# Substitutions in a nanobody against a MaoC-like domain protein

The target was a MaoC-like domain-containing protein from unclassified Candidatus Rokubacteria.

Target sequence: MPGPVEGSGRPITITQERIGRYAEITEDWNPLHVDEAFARTTAFGGVIAHGMLSLNLAWELLREIHGDDGIADIELTVRFKKPVRPGDTVRARVRREADAAGGWEVWIENQAGDAVIAGHARPAP

Starting nanobody, numbered sequentially: DVQLVESGGGLVQPGGSLRLSCAASGRSVSTNAMGWFRQAPGKEREFVVAIRGGIIVIDAVSLEGRFTISRDNAKNTVYLQINSLRPEDTAVYYCASPPSRSWASKSKEEYYGYWGQGTLVTVSS

Here is the predicted structure of the unmutated complex.
């Protein structure tokens, strides 16, 4: 029996502290993510989170649905649509693709319901 | 020393298909991000697609479904399958990989430190 038709992860608030810990763990210290003074000079007008910080929530949700072994065969294809800023709350969402067996539409939405990341998860070839 | 060597370019008809290869040495395709960029005559180099682990990033909706990235870990090689070729796909295609510390966005050229010399794809009119 296939799993659920839709799924939703827990909302997580992306604080500057979370961004800083992610930068430390990944050694990704791009000043756009960690240096408020620098980030204010950019077109973003302020610090933004690493895209992968939010995207990892989709993996967590897919792991809950498929189990650790089941996600080993999953390939995630995405676009980054909107920045995530300190203080934003984001959550992963999935929905079964209409015409793709074993596939999921995947997105990360913010507190306003905007998709900040969108794409799909499908069995790897 | 890291080397990336592209191959598989050539002259193809509109609607045709082509598979490009990027043979890597000195850097494992299984653990590092690998990406494809292209540069059409008179244009700036643009991001096509990248892969790291089970995650694929592609920026342009017009490329979805036509451009597929894959890896052969045993051959330490990354592929770009291009289907439904159009004259606007004419470009020199480059394989690239970011240094680990610069990995902040898979789509930005400045995050890629290792580059191949390119392979030319020409789509005839």
């Amino acid at each position: 029996m296939p799993g659920p038709v839709e799924g939703s992860g827990r909302p997580i608030t992306i604080t500057q502290e979370r961004i800083g810990r992610y930068a430390e763990i990944t050694e990704d210290w791009n000043p756009l993510h960690v240096d408020e003074a620098f980030a204010r000079t950019t077109a973003f007008g302020g610090v933004i989170a690493h895209g992968m910080l939010s995207l990892n929530l989709a993996w967590e949700l897919l792991r809950e649905i498929h189990g650790d072994d089941g996600i080993a065969d999953i390939e995630l294809t995405v676009r980054f649509k909107k920045p995530v800023r300190p203080g934003d709350t984001v959550r992963a969402r999935v929905r079964r693709e209409a015409d793709a067996a074993g596939g999921w539409e995947v997105w990360i939405e913010n507190q306003a319901g905007d998709a900040v990341i969108a794409g799909h998860a499908r069995p790897a070839p | 020393d890291v080397q990336l060597v592209e191959s598989g370019g050539g002259l193809v008809q509109p609607g045709g298909s082509l598979r490009l290869s990027c043979a890597a040495s000195g850097r494992s395709v299984s653990t590092n991000a690998m990406g494809w960029f292209r540069q059409a005559p008179g244009k700036e180099r643009e991001f096509v697609v990248a892969i790291r682990g089970g995650i694929i990033v592609i920026d342009a909706v017009s490329l979805e479904g036509r451009f597929t990235i894959s890896r052969d870990n045993a051959k330490n090689t990354v592929y770009l399958q291009i289907n439904s070729l159009r004259p606007e796909d004419t470009a020199v295609y480059y394989c690239a990989s970011p240094p680990s510390r610069s990995w902040a966005s898979k789509s930005k050229e400045e995050y890629y430190g290792y580059w191949g010399q390119g392979t030319l794809v020409t789509v005839s009119s």

Every structure and binding outcome described here was predicted by computation rather than measured.

## 1. G54E/I56F

Both substitutions lay in the binder's CDR2. G54 hydrogen-bonded to target L76, backbone to backbone, while I56 did the same with target L76 and V78 and rested against E75 and T77.

The pair was predicted to be severely damaging, and the starting sequence remained the working design. No reliable complex emerged. Added charge or bulk may have disturbed the backbone pairing, but the two effects could not be separated.

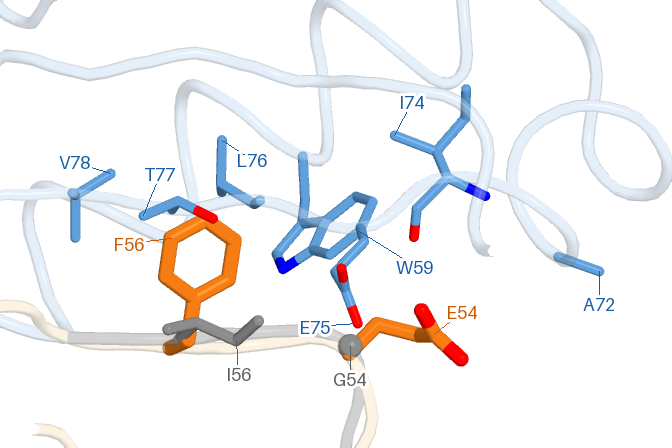
G54E/I56F laid onto the earlier pose near target W59, E75, L76 and T77, with old side chains gray, new ones orange and target residues blue. Only one of the repeated predictions is pictured each time, with dashes for its possible hydrogen bonds; the text counts only contacts that most of the models share.

## 2. I58G/Y111K

Binder I58, in CDR2, paired its backbone with target V78. Y111, in CDR3, lay against target N30 and hydrogen-bonded to it.

This mutant was also predicted to be highly damaging, and it could not be placed on the target with confidence. A flexible glycine might have loosened the paired strand, although the loss of the tyrosine could also have mattered.

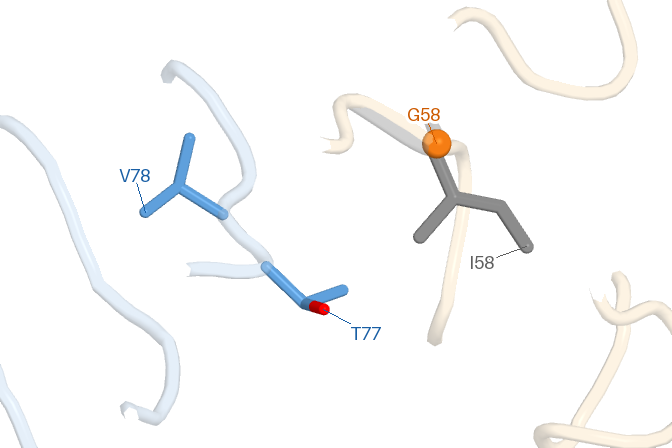
I58G laid onto the earlier pose beside target T77 and V78.

## 3. I56R/A104S

Binder I56 lay across target E75 and T77, while A104 in CDR3 only grazed target H33.

The substitutions were predicted to be tolerated, with no net gain, and were not kept. R56 preserved the backbone bonds and the T77 contact and added a salt bridge to E75, while S104 settled against H33. The salt bridge between binder framework residue E64 and target R79 disappeared, perhaps offsetting those additions.

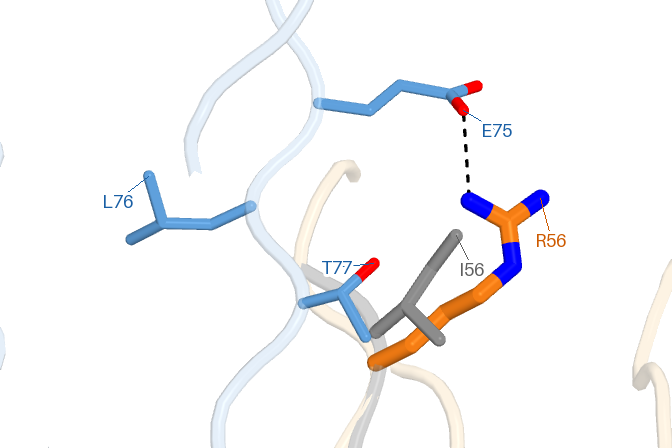
I56R with target E75, L76 and T77.

## 4. G54D

This substitution put a short acidic side chain on binder G54, whose contact had been its backbone bond to target L76.

On its own, it was predicted to be severely damaging, leaving no dependable binding mode. A likely reason was that the carboxylate would face backbone carbonyl oxygens around target A72 and I74, with no hydrogen to donate to them.

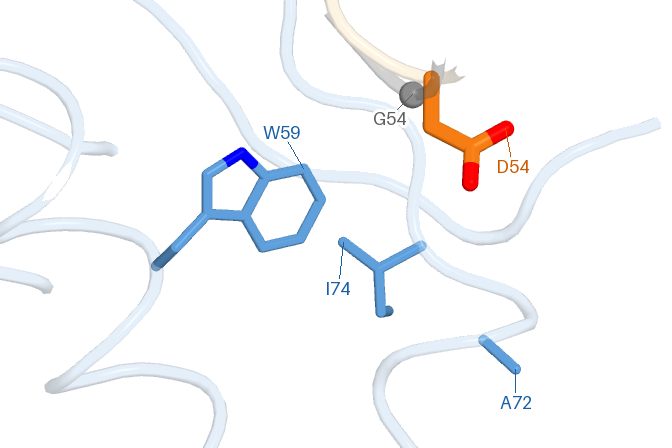
G54D laid onto the earlier pose near target W59, A72 and I74.

## 5. I51Y

Binder I51, in CDR2, had no consistent contact with the target.

Tyrosine was predicted to be tolerated but neutral, so the working design stayed as it was. Y51 only brushed target E75, and binder E64 lost its salt bridge to target R79. The position seemed too peripheral to contribute much.

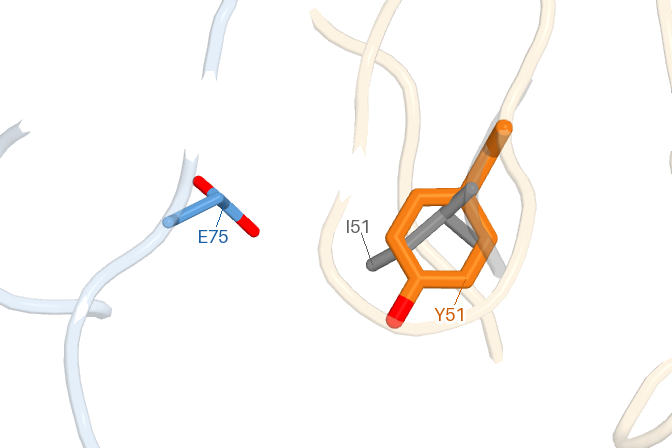
I51Y beside target E75.

## 6. R101Y

In CDR3, binder R101 made only glancing contact with target D28.

The prediction was again a tolerated substitution with no benefit, and it was not carried forward. Y101 found no steady partner, and binder V61 and E64 both lost contact with target R79. Those framework contacts appeared dispensable.

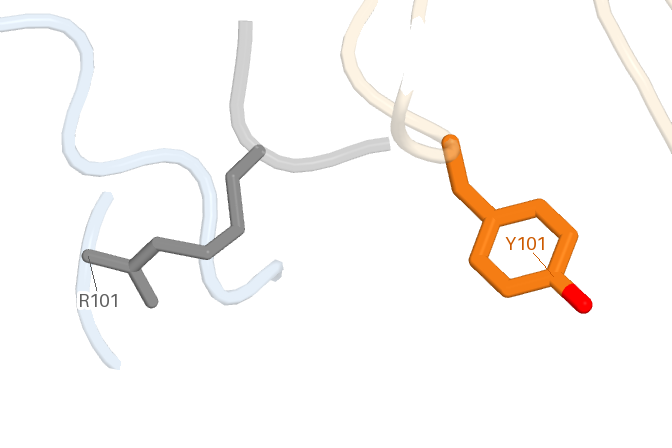
R101Y with the old binder laid onto the new pose and no target residue close enough to draw.

## 7. I55F/V57T

In CDR2, binder I55 nestled against the hydrophobic target residues M52, L55 and W59, and binder V57 leaned on target F80.

Changing both was predicted to be highly damaging, and no convincing complex formed. Phenylalanine may have been too bulky for its site, or threonine too polar beside F80. Neither was tested alone.

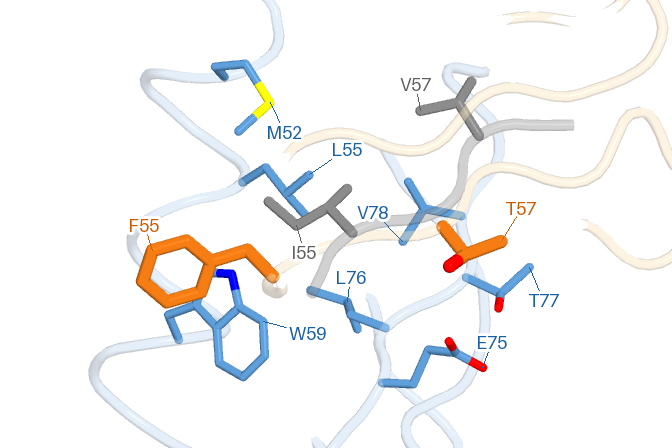
I55F/V57T laid onto the earlier pose near target M52, L55, W59 and L76.

## 8. G54R/S105D

Binder G54 offered only its backbone bond to target L76, and S105 in CDR3 had no lasting target contact.

This pair was predicted to be advantageous and entered the working design. R54 kept the L76 bond, lay against target W59 and hydrogen-bonded to the backbone of target I71, A72 and I74. D105 just reached target F44, I48 and F80. Elsewhere, binder A104 met target H50, while binder V61 left target R79.

Arginine can donate hydrogen bonds to carbonyls, which plausibly explained the contrast with aspartate at 54, although S105D may have shared the credit.

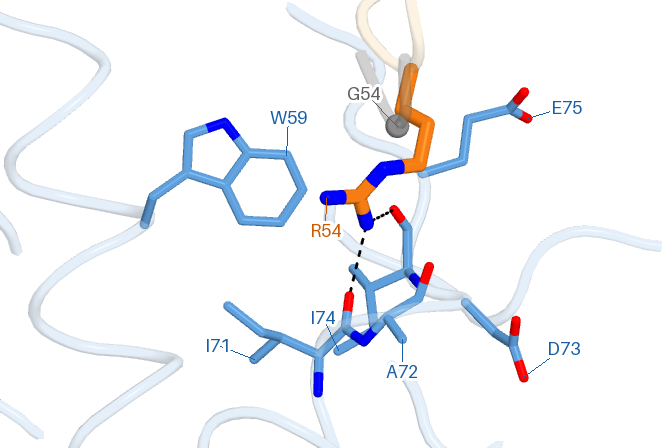
G54R with target W59 and the stretch from I71 to E75.

## 9. P98A

Binder P98 sat near the start of CDR3, without a steady target contact.

Alanine was predicted to be advantageous and was carried forward with G54R/S105D. A98 made no steady contact either, but binder R101 now met target T26 and binder V61 returned to target R79. Against that, binder R54 lost its bond to target I74, binder A104 left target H50, and binder D105 approached the like-charged target D28.

These mixed changes did not clearly explain the gain. Removing the proline may have let the loop settle differently.

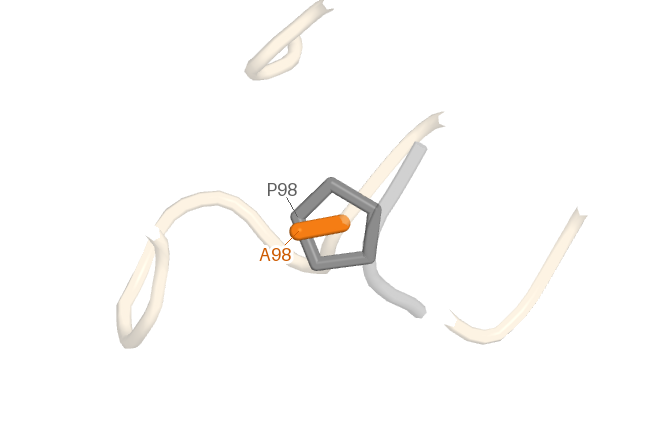
P98A with the old binder laid onto the new pose and no target residue near enough to show.

## 10. P99S

The neighboring binder proline, P99, likewise had no regular partner on the target.

Serine was predicted to be tolerated, with essentially no change, and was not adopted. S99 stayed out of the interface. Binder R101 gained a hydrogen bond to the target T26 backbone, while binder E64, S102 and D105 lost contacts with target H120, D28 and H50, respectively. The rearrangement seemed to be an even trade.

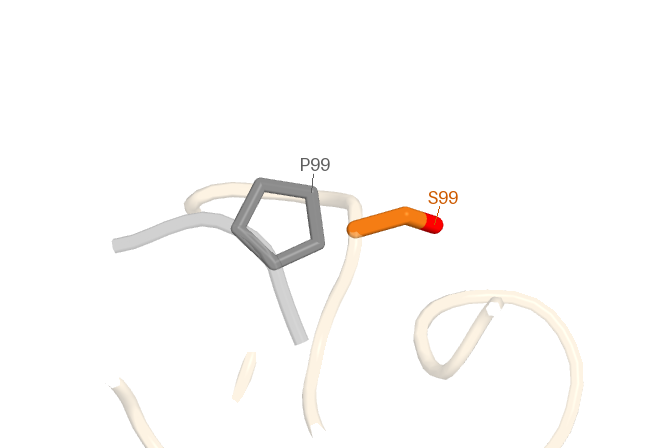
P99S with the old binder laid onto the new pose and no target residue within drawing range.

## 11. R54N/Y111K

Binder R54 touched target W59 and bonded to the backbone of I71 and L76, but also sat near the positively charged target R63. Binder Y111 rested on target N30 and hydrogen-bonded to N30 and H33.

The mutant was predicted to be strongly advantageous and became the working design. N54 retained the W59 and L76 contacts and bonded to the backbone of target A72 and I74. K111 kept the H33 bond and formed a salt bridge with target D28. Binder S100 and S102 replaced R101 at target T26, binder W103 met target M52, and binder D105 moved away from target D28 and H50.

Asparagine probably supplied hydrogen-bond donors without repelling R63, while lysine complemented D28, though neither effect was isolated. Y111K had also been in mutant 2, which made I58G the likelier cause of that loss, allowing for the different background.

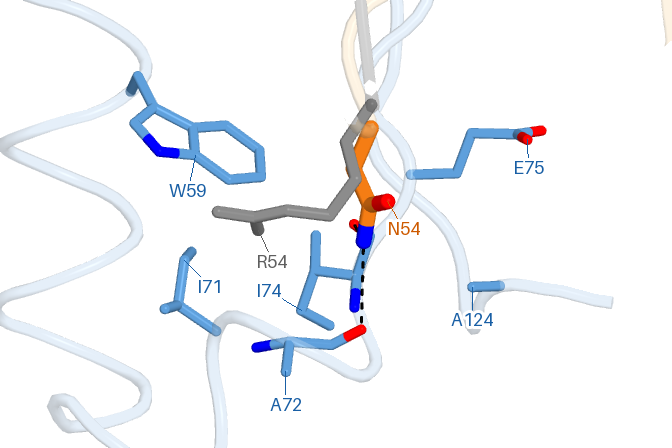
R54N with target W59, I71, A72 and I74.

## 12. K106F/K111S

In CDR3, binder K106 lay against target F44, F80, K81 and K82, while binder K111 engaged target D28 and H33.

Replacing both lysines was predicted to be severely damaging. The binder shifted, leaving F106 in faint contact with target M52 and S111 without a steady partner. Binder N54 gained contact with target I74, but binder I55, S100 and S102 lost interactions with target L55, T26 and D28, respectively. One or both lysines probably anchored the loop.

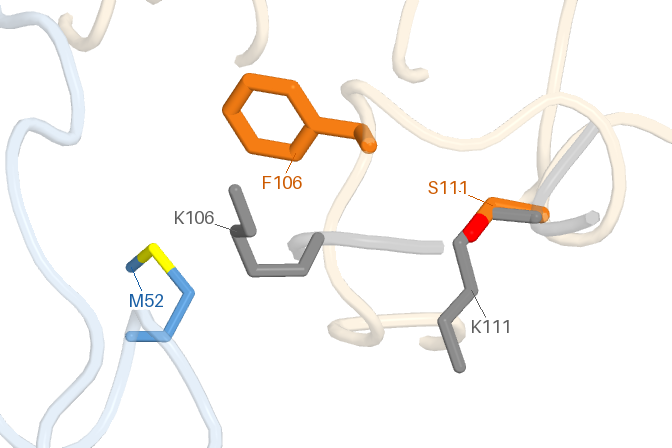
K106F/K111S near target M52, with the old binder laid onto the new pose.

## 13. N54H/I58S

Binder N54 touched target W59 and bonded to the backbone of A72, I74 and L76. Binder I58 paired with the backbone of target V78.

The predicted effect was highly damaging, with no trustworthy placement of the binder. Histidine's rigid ring may not have reproduced the amide's bonding geometry, or serine may have supported the strand less well than the β-branched isoleucine.

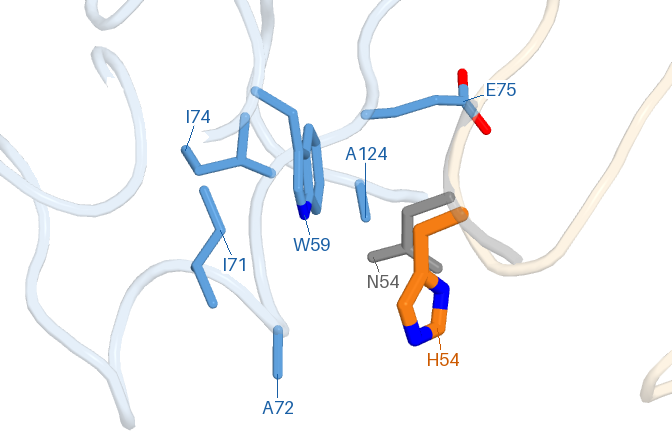
N54H laid onto the earlier pose near target W59, I71, A72 and I74.

## 14. I58R/S107I

Binder I58 held its backbone bond to target V78, and S107 in CDR3 skimmed target L32 and F44.

Together, these substitutions were predicted to be severely damaging, and no reliable contacts could be read. Every mutant that replaced I58 had fared badly, suggesting that isoleucine helped hold the strand in shape. Each carried a second substitution, however, and here I107 might have crowded the target.

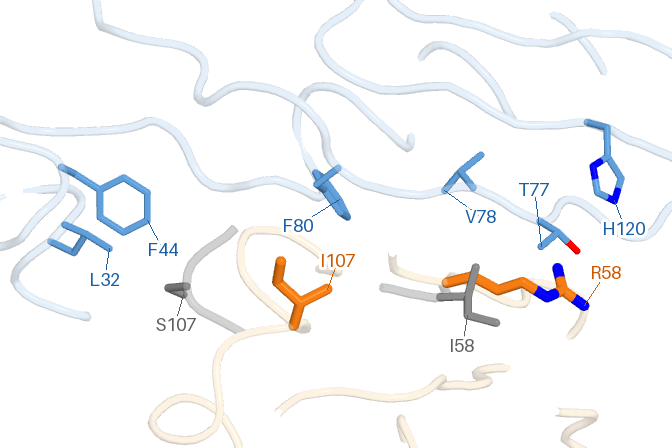
I58R/S107I laid onto the earlier pose near target L32, F44, T77 and V78.

## 15. N54D

This substitution exchanged the amide of binder N54, which bonded to the backbone of target A72 and I74, for a carboxylate of nearly the same shape.

It was predicted to be highly damaging, and a well-defined complex was lost. As with G54D, the likely cause was a negative charge facing carbonyl oxygens. Size was a poor explanation, since glycine, asparagine and arginine had all been accommodated.

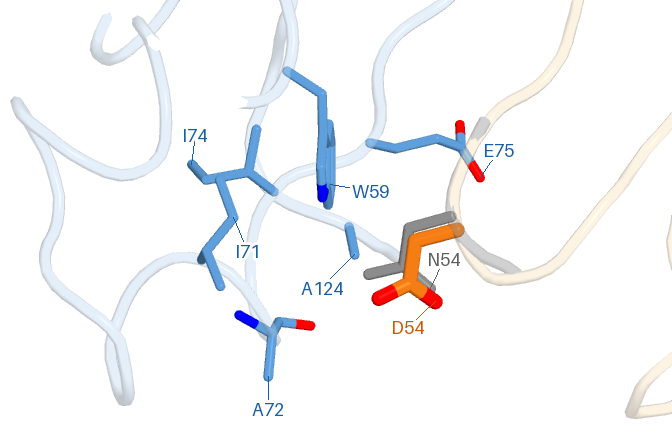
N54D laid onto the earlier pose near target W59, A72, I74 and E75.

## The final design and what the target wants

The best design was mutant 11, carrying G54N/P98A/S105D/Y111K. Relative to the start, this combination was predicted to be strongly advantageous, with a confidently modelled interface.

Final sequence: DVQLVESGGGLVQPGGSLRLSCAASGRSVSTNAMGWFRQAPGKEREFVVAIRGNIIVIDAVSLEGRFTISRDNAKNTVYLQINSLRPEDTAVYYCASAPSRSWADKSKEEKYGYWGQGTLVTVSS

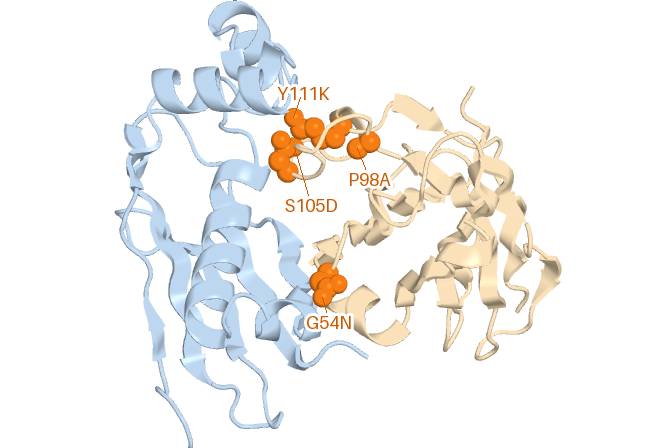
The whole final complex, with the target pale blue, the binder pale orange and the side chains of G54N/P98A/S105D/Y111K as orange spheres.

The predictions favored a CDR2 that paired its backbone with target L76 and V78 through binder positions 54, 56 and 58. The best design had a neutral hydrogen-bond donor at 54, aliphatic I55 against target L55 and W59, and V57 against target F80. Binder position 56 accepted isoleucine or arginine.

In CDR3, they favored alanine over proline at 98, lysine at 111 beside target D28 and H33, and lysine at 106 along target F44 and F80. In the final model, binder S100 to S102 hydrogen-bonded to target I25, T26 and D28, binder W103 and A104 engaged target M52, and binder D105 bonded to target H33 and G51.

The clearest thing to avoid was an acidic side chain at binder position 54. The predictions also disfavored replacing I58, as well as the pairs I55F/V57T, K106F/K111S and N54H/I58S, although that evidence came only from double mutants.